The target is a fimbrial protein from Kluyvera, with the sequence: MNNKIKTMRSIIGYCLLLPFIQCWGGDNVPVHVTGAVTGSPCTISNDSVQQTIDLGHDISNLSLKNPGSSTDWVTFNINLEACPEATKTVFMSAHGTSDDDNPADMYKNTGDATNVAVQVQSQTGEALGDGKTLKGTIINNAYSYKLRARIYTQKGKPGPGEVSASMTVTFEYQ

The starting design is a minibinder of 77 residues: MLNITFKADFDGLIWFFLKAYDENGDEEVYIDLPVKITLNGDEFDVEIIEADMDTSDYDLEFDIPESILEYVKKKSQ

Predicted complex (target, then binder):
């Protein structure tokens, strides 16, 4: 029986004991287990810092009538340049809010259009949804991720509205 | 870290799941119509685009959601 907890409630000094716990701040020193294995980073080129990929304006909802319909692919690149000579490999990891139906390569629409998701792949069809990673081999101190995205409708007959989705990518070098 | 945003927008076409009545008002049917909604001045125009059926035998009532009207209004700005 934890009757000492009741006794501790009657002593208002327990609120004062919280500062004593903060004085133990050294007990949770993290172990240095990352960063030591990564290579020096490349520079992301200015034309790859374009933050918005236009998948279409005034898209015909009628063209997406059938389940499994999609718009045409829109290609875009993420270009790495000025890679240090010792840096030979890059891994790009993608993160975002997955589509409920197709989490491997689709991101949820946060715009008002219904029954749509944004599909993102490498140009060769590798999935680039939440938690996916693409390896690149650096040649001539550079690498270009060639990517593609489109609007996809699982159920067909999308509602009108805006489409907006976000993908965050991070890089690890070796 | 790099954040990439994907943007698009659709035309004002929607699929109405409509309740309709035959010429005598005796039969209630549900039909799925592709309807385009546009803003003309201060009024909304409603156009049936590619009906899969002949709708002339039915009295159609369009109960357009306010969110759709606001979207069409926004696009016309």
């Amino acid at each position: 029986m934890n009757n000492k907890i009741k006794t501790m409630r009657s002593i208002i000094g327990y609120c004062l004991l919280l500062p004593f716990i903060q004085c133990w701040g050294g007990d949770n020193v993290p172990v240095h287990v990352t960063g030591a294995v990564t290579g020096s980073p490349c520079t992301i080129s200015n034309d790859s810092v374009q933050q918005t990929i236009d998948l279409g304006h005034d898209i015909s909802n009628l063209s997406l009538k059938n389940p499994g319909s999609s718009t045409d692919w829109v290609t875009f690149n993420i270009n790495l340049e000025a890679c240090p000579e010792a840096t030979k490999t890059v891994f790009m990891s993608a993160h975002g809010t997955s589509d409920d139906d197709n989490p491997a390569d689709m991101y949820k629409n946060t715009g008002d259009a219904t029954n749509v998701a944004v599909q993102v792949q490498s140009q060769t069809g590798e999935a680039l949804g939440d938690g996916k990673t693409l390896k690149g081999t650096i040649i001539n101190n550079a690498y270009s991720y060639k990517l593609r995205a489109r609007i996809y409708t699982q159920k067909g007959k999308p509602g009108p509205g805006e489409v907006s989705a976000s993908m965050t990518v991070t890089f690890e070098y070796q | 870290m790099l954040n990439i945003t994907f943007k698009a927008d659709f035309d004002g076409l929607i699929w109405f799941f409509l309740k309709a009545y035959d010429e005598n008002g005796d039969e209630e049917v549900y039909i799925d119509l592709p309807v385009k909604i546009t803003l003309n001045g201060d009024e909304f125009d409603v156009e049936i685009i590619e009906a899969d059926m002949d709708t002339s035998d039915y009295d159609l009532e369009f109960d357009i959601p306010e969110s759709i009207l606001e979207y069409v209004k926004k696009k016309s700005q």

The site is a groove between two target segments, roughly Q51 to I59 and G161 to V169, lined by hydrophobic residues including I53, L55, F76 and I78. The binder's first strand forms backbone hydrogen bonds with both edges. All structures and binding effects described here are computed, not measured. Each mutant is compared with the template, the best design so far.

Mutant 1 changes M to D at position 1, which lies against target T168 and T170, and D to N at position 11, which contacts the target loop from D58 to N61. Computed binding goes down. Binder D1 keeps both threonine contacts, while N11 retains only the backbone bond to target I59. Looser loop contact may contribute, though neither replacement is isolated.

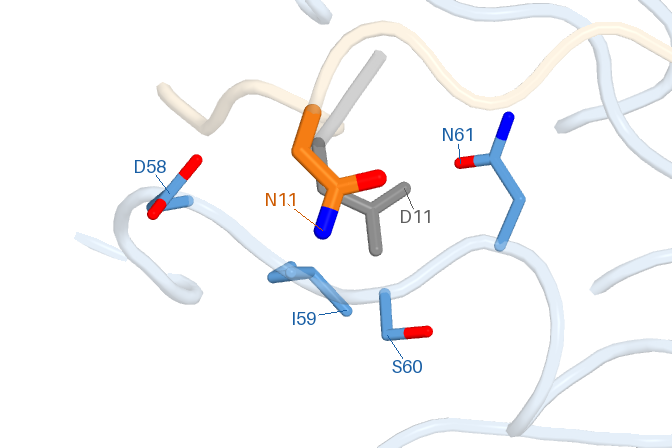
D to N at position 11 (old side chain gray, new orange), with target D58 to N61 in blue. Here and below, any dashes link polar atoms that lie close in one sampled model; the text goes by what most predictions agree on, which may be fewer bonds.

Mutant 2 combines D to N at position 9, which touches target H57, D58 and E162, with E to Y at position 50, which grazes target L62. Predicted affinity decreases. Binder N9 hydrogen bonds to target D58 but loses H57 and E162, possibly outweighing any relief of charge repulsion. The tyrosine hardly reaches the target.

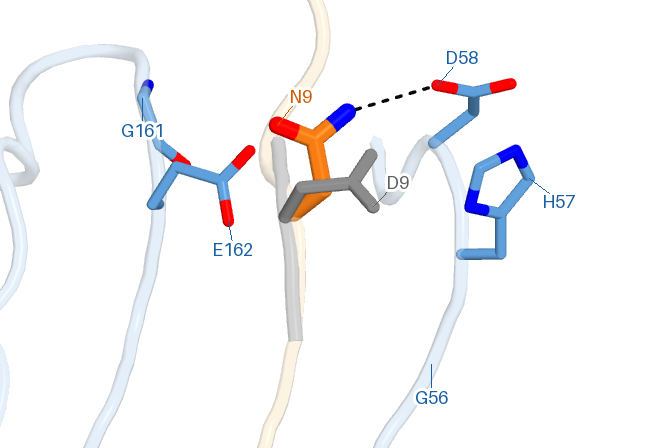
D to N at position 9, with target H57, D58 and E162.

Mutant 3 carries G to P at position 12, near target P160, and W to F at position 15, which rests on target L62, K65 and K157. The calculation favors it, making it the template. Binder F15 keeps those contacts and adds target N61, while proline may stiffen the binder loop. Either could be responsible.

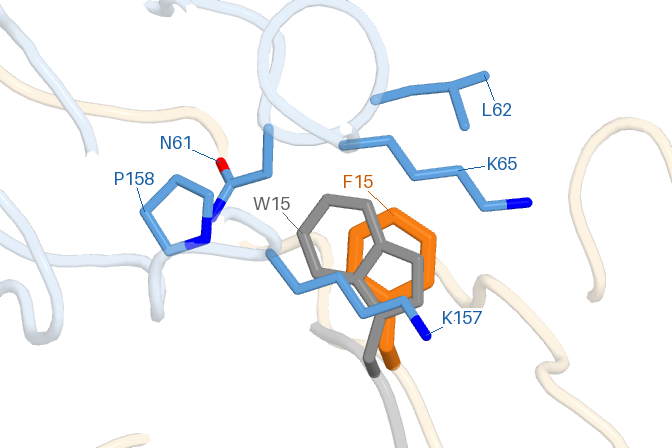
W to F at position 15, with target N61, L62, K65 and K157.

Mutant 4 changes D to L at position 11, beside target D58, and K to G at position 74, which forms a salt bridge with target E162. It is predicted to bind more weakly. Leucine lies along target D58 to S60, but the E162 bridge disappears, as does one between binder K75 and target D58. Glycine may also loosen the helix.

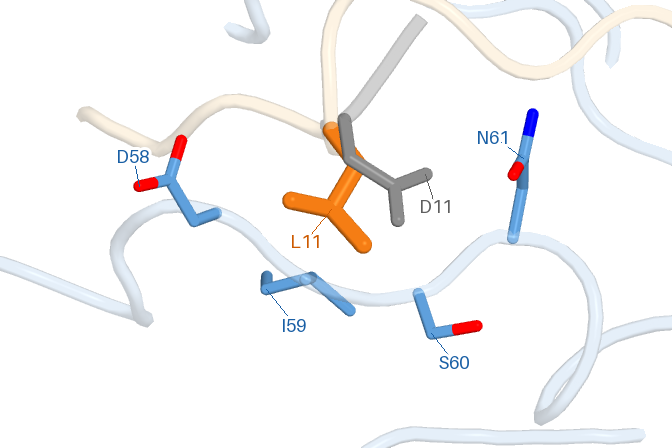
D to L at position 11, with target D58 to N61.

Mutant 5 has F to W at position 6, A to I at position 8 and D to L at position 11. Binder F6 sits among target I53, L55, F76, V118 and V120, A8 meets target L55 and V163, and D11 adjoins target D58. Computed binding drops sharply. The binder cannot be placed reliably, perhaps because larger side chains overfill the groove.

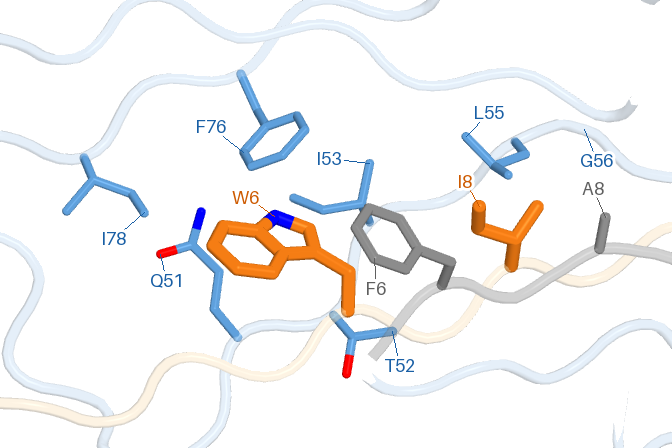
F to W at position 6 and A to I at position 8, overlaid on the template's pose, with target I53, L55 and F76.

Mutant 6 changes D to P at position 9, whose backbone bonds to target G56, D58 and I59. By the model, it is far less likely to bind. Those bonds vanish, probably because proline lacks an amide hydrogen and distorts strand pairing.

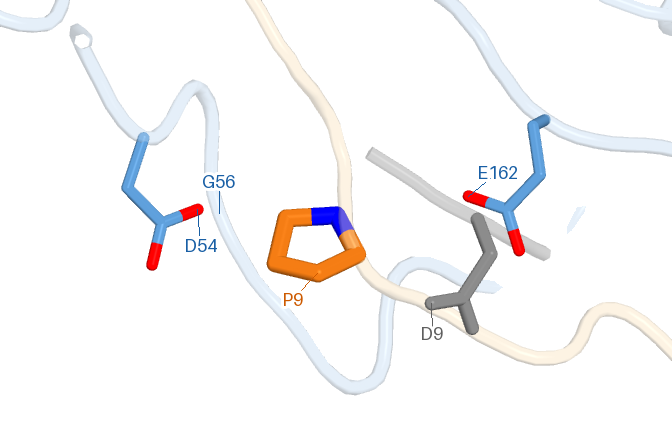
D to P at position 9, with the template overlaid on the new pose, near target D54, G56 and E162.

Mutant 7 changes L to V at position 13, which only brushes target N61, L62 and P160. Predicted affinity increases, and the replacement is kept. Valine rests against target N61 and hydrogen bonds to it through the backbone, suggesting that a compact, β-branched residue seats this strand better.

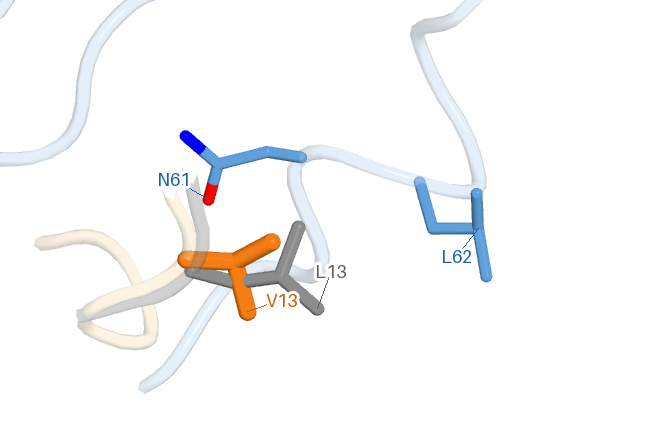
L to V at position 13, with target N61 and L62.

Mutant 8 pairs I to L at position 4, which contacts target F76 and I78, with Y to F at position 71, which lies on target P160 and hydrogen bonds to the G161 backbone. The calculation strongly disfavors it. Leucine meets target Q51 instead of the hydrophobic pair, and phenylalanine, lacking a hydroxyl, loses the hydrogen bond. Both losses may matter.

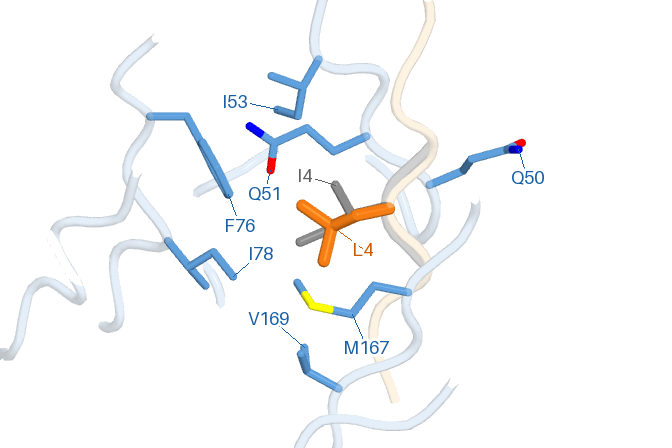
I to L at position 4, with target Q51, F76 and I78.

Mutant 9 changes F to N at position 6, in the hydrophobic groove, and F to I at position 10, which contacts target I59, L64, A113 and V163, among others. Predicted affinity falls steeply, and no dependable complex emerges. Burying a polar amide at position 6 is a plausible cause, though untested alone.

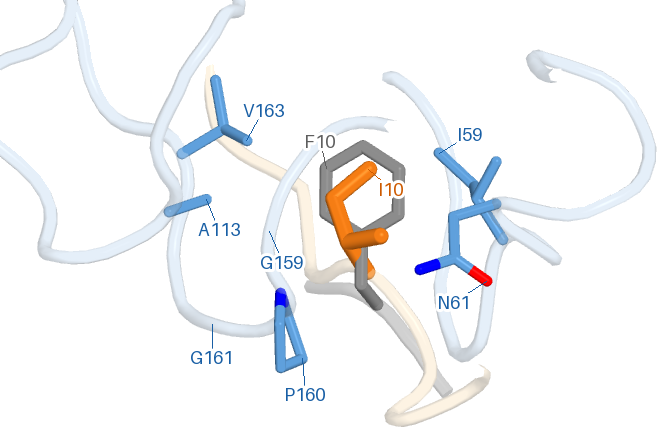
F to I at position 10, with target I59, N61, A113 and V163.

Mutant 10 combines I to L at position 4 and Y to F at position 71, as in mutant 8, with F to S at position 10, whose ring lies between target I59 and P160. Computed binding goes up, and all three enter the template. Serine gives up the ring's packing but adds a hydrogen bond to the target G161 backbone, while binder A8 gains target I151. Since only serine distinguishes this from mutant 8, it accounts for the reversal, perhaps by letting the loop settle closer.

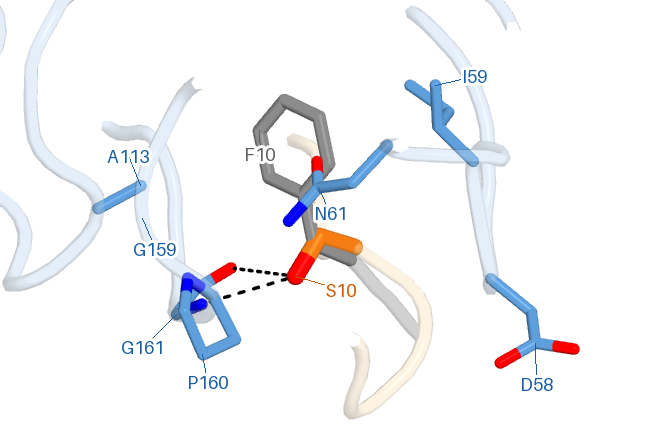
F to S at position 10, with target I59, P160 and G161.

Mutant 11 carries E to K at position 27, P to V at position 34 and T to V at position 55. Of these, only binder P34 steadily touches the target, at L62. The mutant is predicted to bind more tightly and becomes the template. Binder V34 keeps that contact, and F15 gains target P158. Valine may suit the strand better, but the contacts explain little.

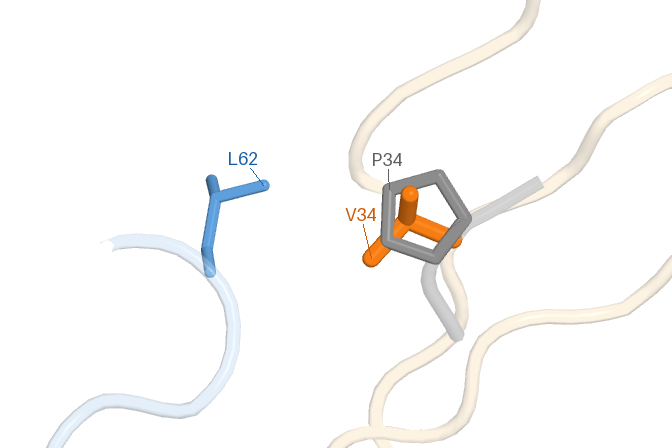
P to V at position 34, with target L62.

Mutant 12 changes M to Q at position 1, D to L at position 11 and I to M at position 68, which touch target T168, D58 to N61, and P160, respectively. Computed binding goes far down. Glutamine keeps its contact, but leucine loses the loop hydrogen bonds and methionine leaves P160, probably loosening this end of the interface.

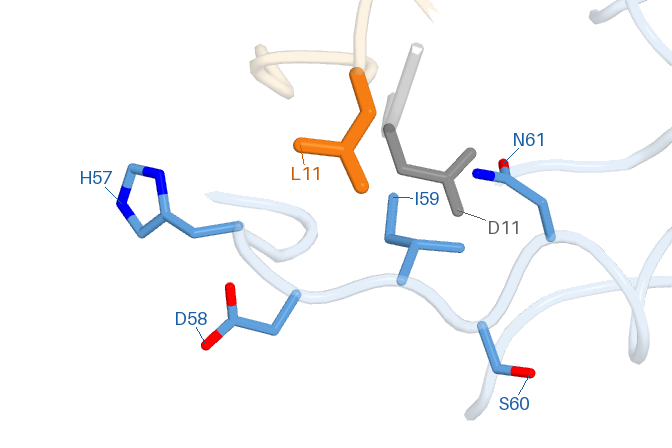
D to L at position 11, with target H57 to N61.

Mutant 13 has F to M at position 6, in the hydrophobic pocket, and S to T at position 10, bonded to target G161. Predicted affinity is essentially unchanged, so the template stays. Methionine still reaches target I53, L55, V118 and V120, and threonine preserves the G161 bonds, which may explain the tolerance.

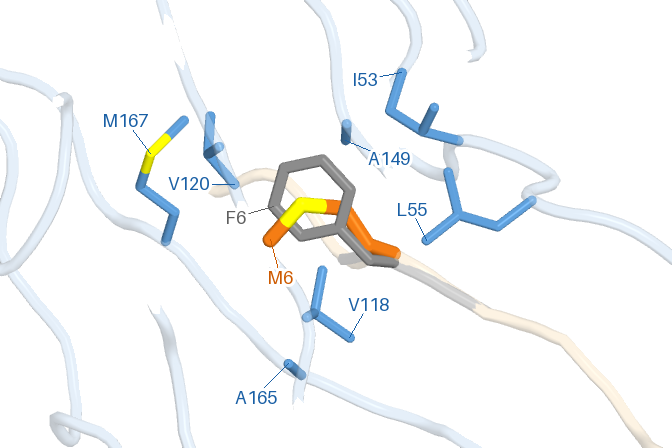
F to M at position 6, with target I53, L55, V118 and V120.

Mutant 14 changes M to E at position 1, L to I at position 4 and V to G at position 13, which contact target T168, F76 and I78, and N61, respectively. The model makes binding much less likely. The first two keep their partners, whereas glycine loses N61 and binder D9 loses target H57. A more flexible second strand may be responsible.

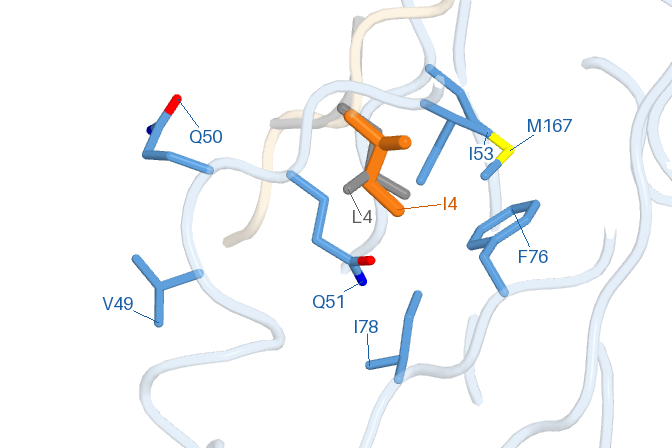
L to I at position 4, with target Q51, F76 and I78.

Mutant 15 changes F to E at position 17, which has no lasting target contact. Computed binding stays about level, and the replacement is not kept. Glutamate also stays clear of the target, probably explaining the indifference.

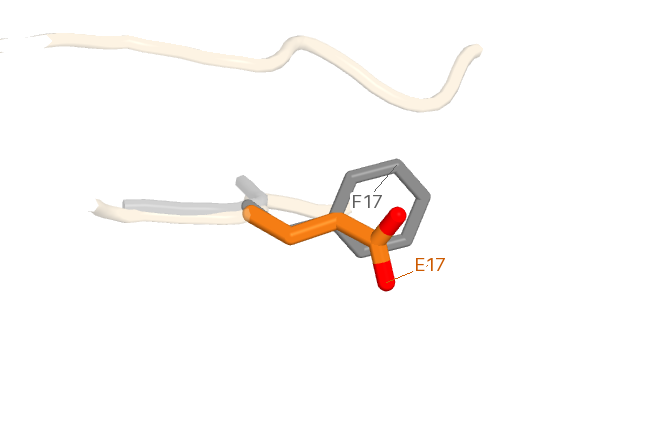
F to E at position 17, with no target residue close enough to show.

Mutant 16 combines N to S at position 3, D to H at position 11 and V to I at position 13. Binder N3 hydrogen bonds to target T168, and the other two to target N61. It is predicted to bind far more weakly. These bonds are lost and the binder shifts, perhaps because larger residues crowd the target loop.

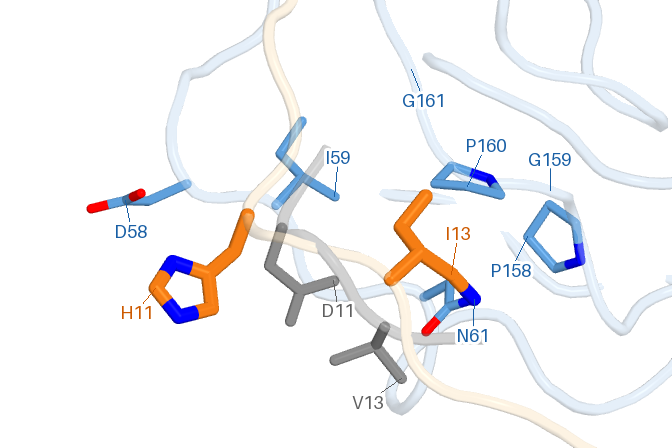
D to H at position 11 and V to I at position 13, with target D58, I59, N61 and P160.

Mutant 17 changes A to G at position 20, a strand residue without stable target contact. Predicted affinity decreases greatly. Glycine makes no contact either, yet binder K7 loses target S164, suggesting an indirect effect through a less stable sheet.

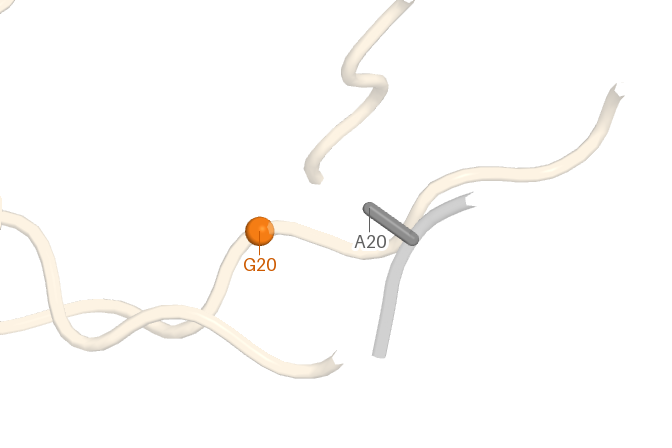
A to G at position 20, with the template overlaid on the new pose and no target residue nearby.

Mutant 18 changes T to S at position 5, whose backbone pairs with target Q51 and I53. It is heavily disfavored by the calculation. Serine keeps the pairing and touches target T52, but binder D11 loses its bond to target N61. The local contacts do not explain this, although threonine's stronger strand preference might.

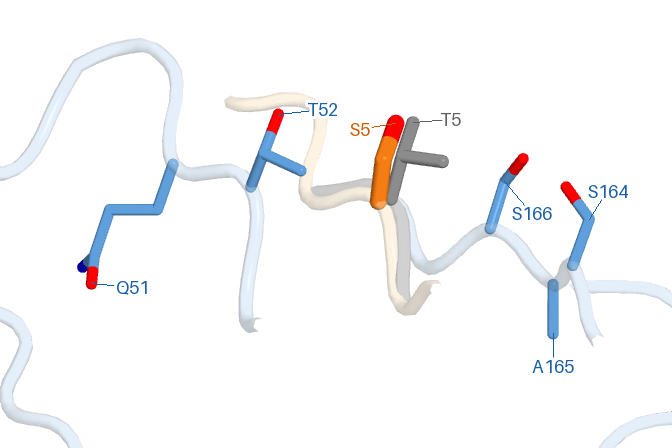
T to S at position 5, with target Q51, T52 and S164 to S166.

The best design is mutant 11, with predicted binding far above that of the start: MLNLTFKADSDPVIFFFLKAYDENGDKEVYIDLVVKITLNGDEFDVEIIEADMDVSDYDLEFDIPESILEFVKKKSQ

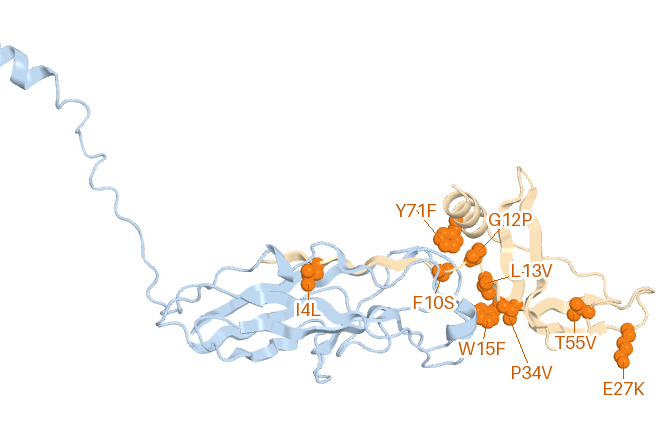
The final complex, with the target pale blue, the binder pale orange and the changed side chains as orange spheres.

For this target, the predictions favor a strand paired with both edges of the groove, with hydrophobic side chains at binder positions 2, 4 and 6, a small one at 8, and threonine at 5. Position 6 takes phenylalanine, or methionine when tested alongside threonine at 10. At the target's loops, they favor aspartates at binder positions 9 and 11, a small hydroxyl residue at 10 for target G161, and valine at 13 for target N61. Binder F15 and V34 cover target L62, I68 and F71 cover target P160, and K74 and K75 pair with target acidic residues.

The calculations argue against proline at position 9, serine at 5 and glycine in the second strand. With less certainty, since these replacements come in combinations, they also disfavor polar or oversized residues in the groove and replacing the aspartate at position 11.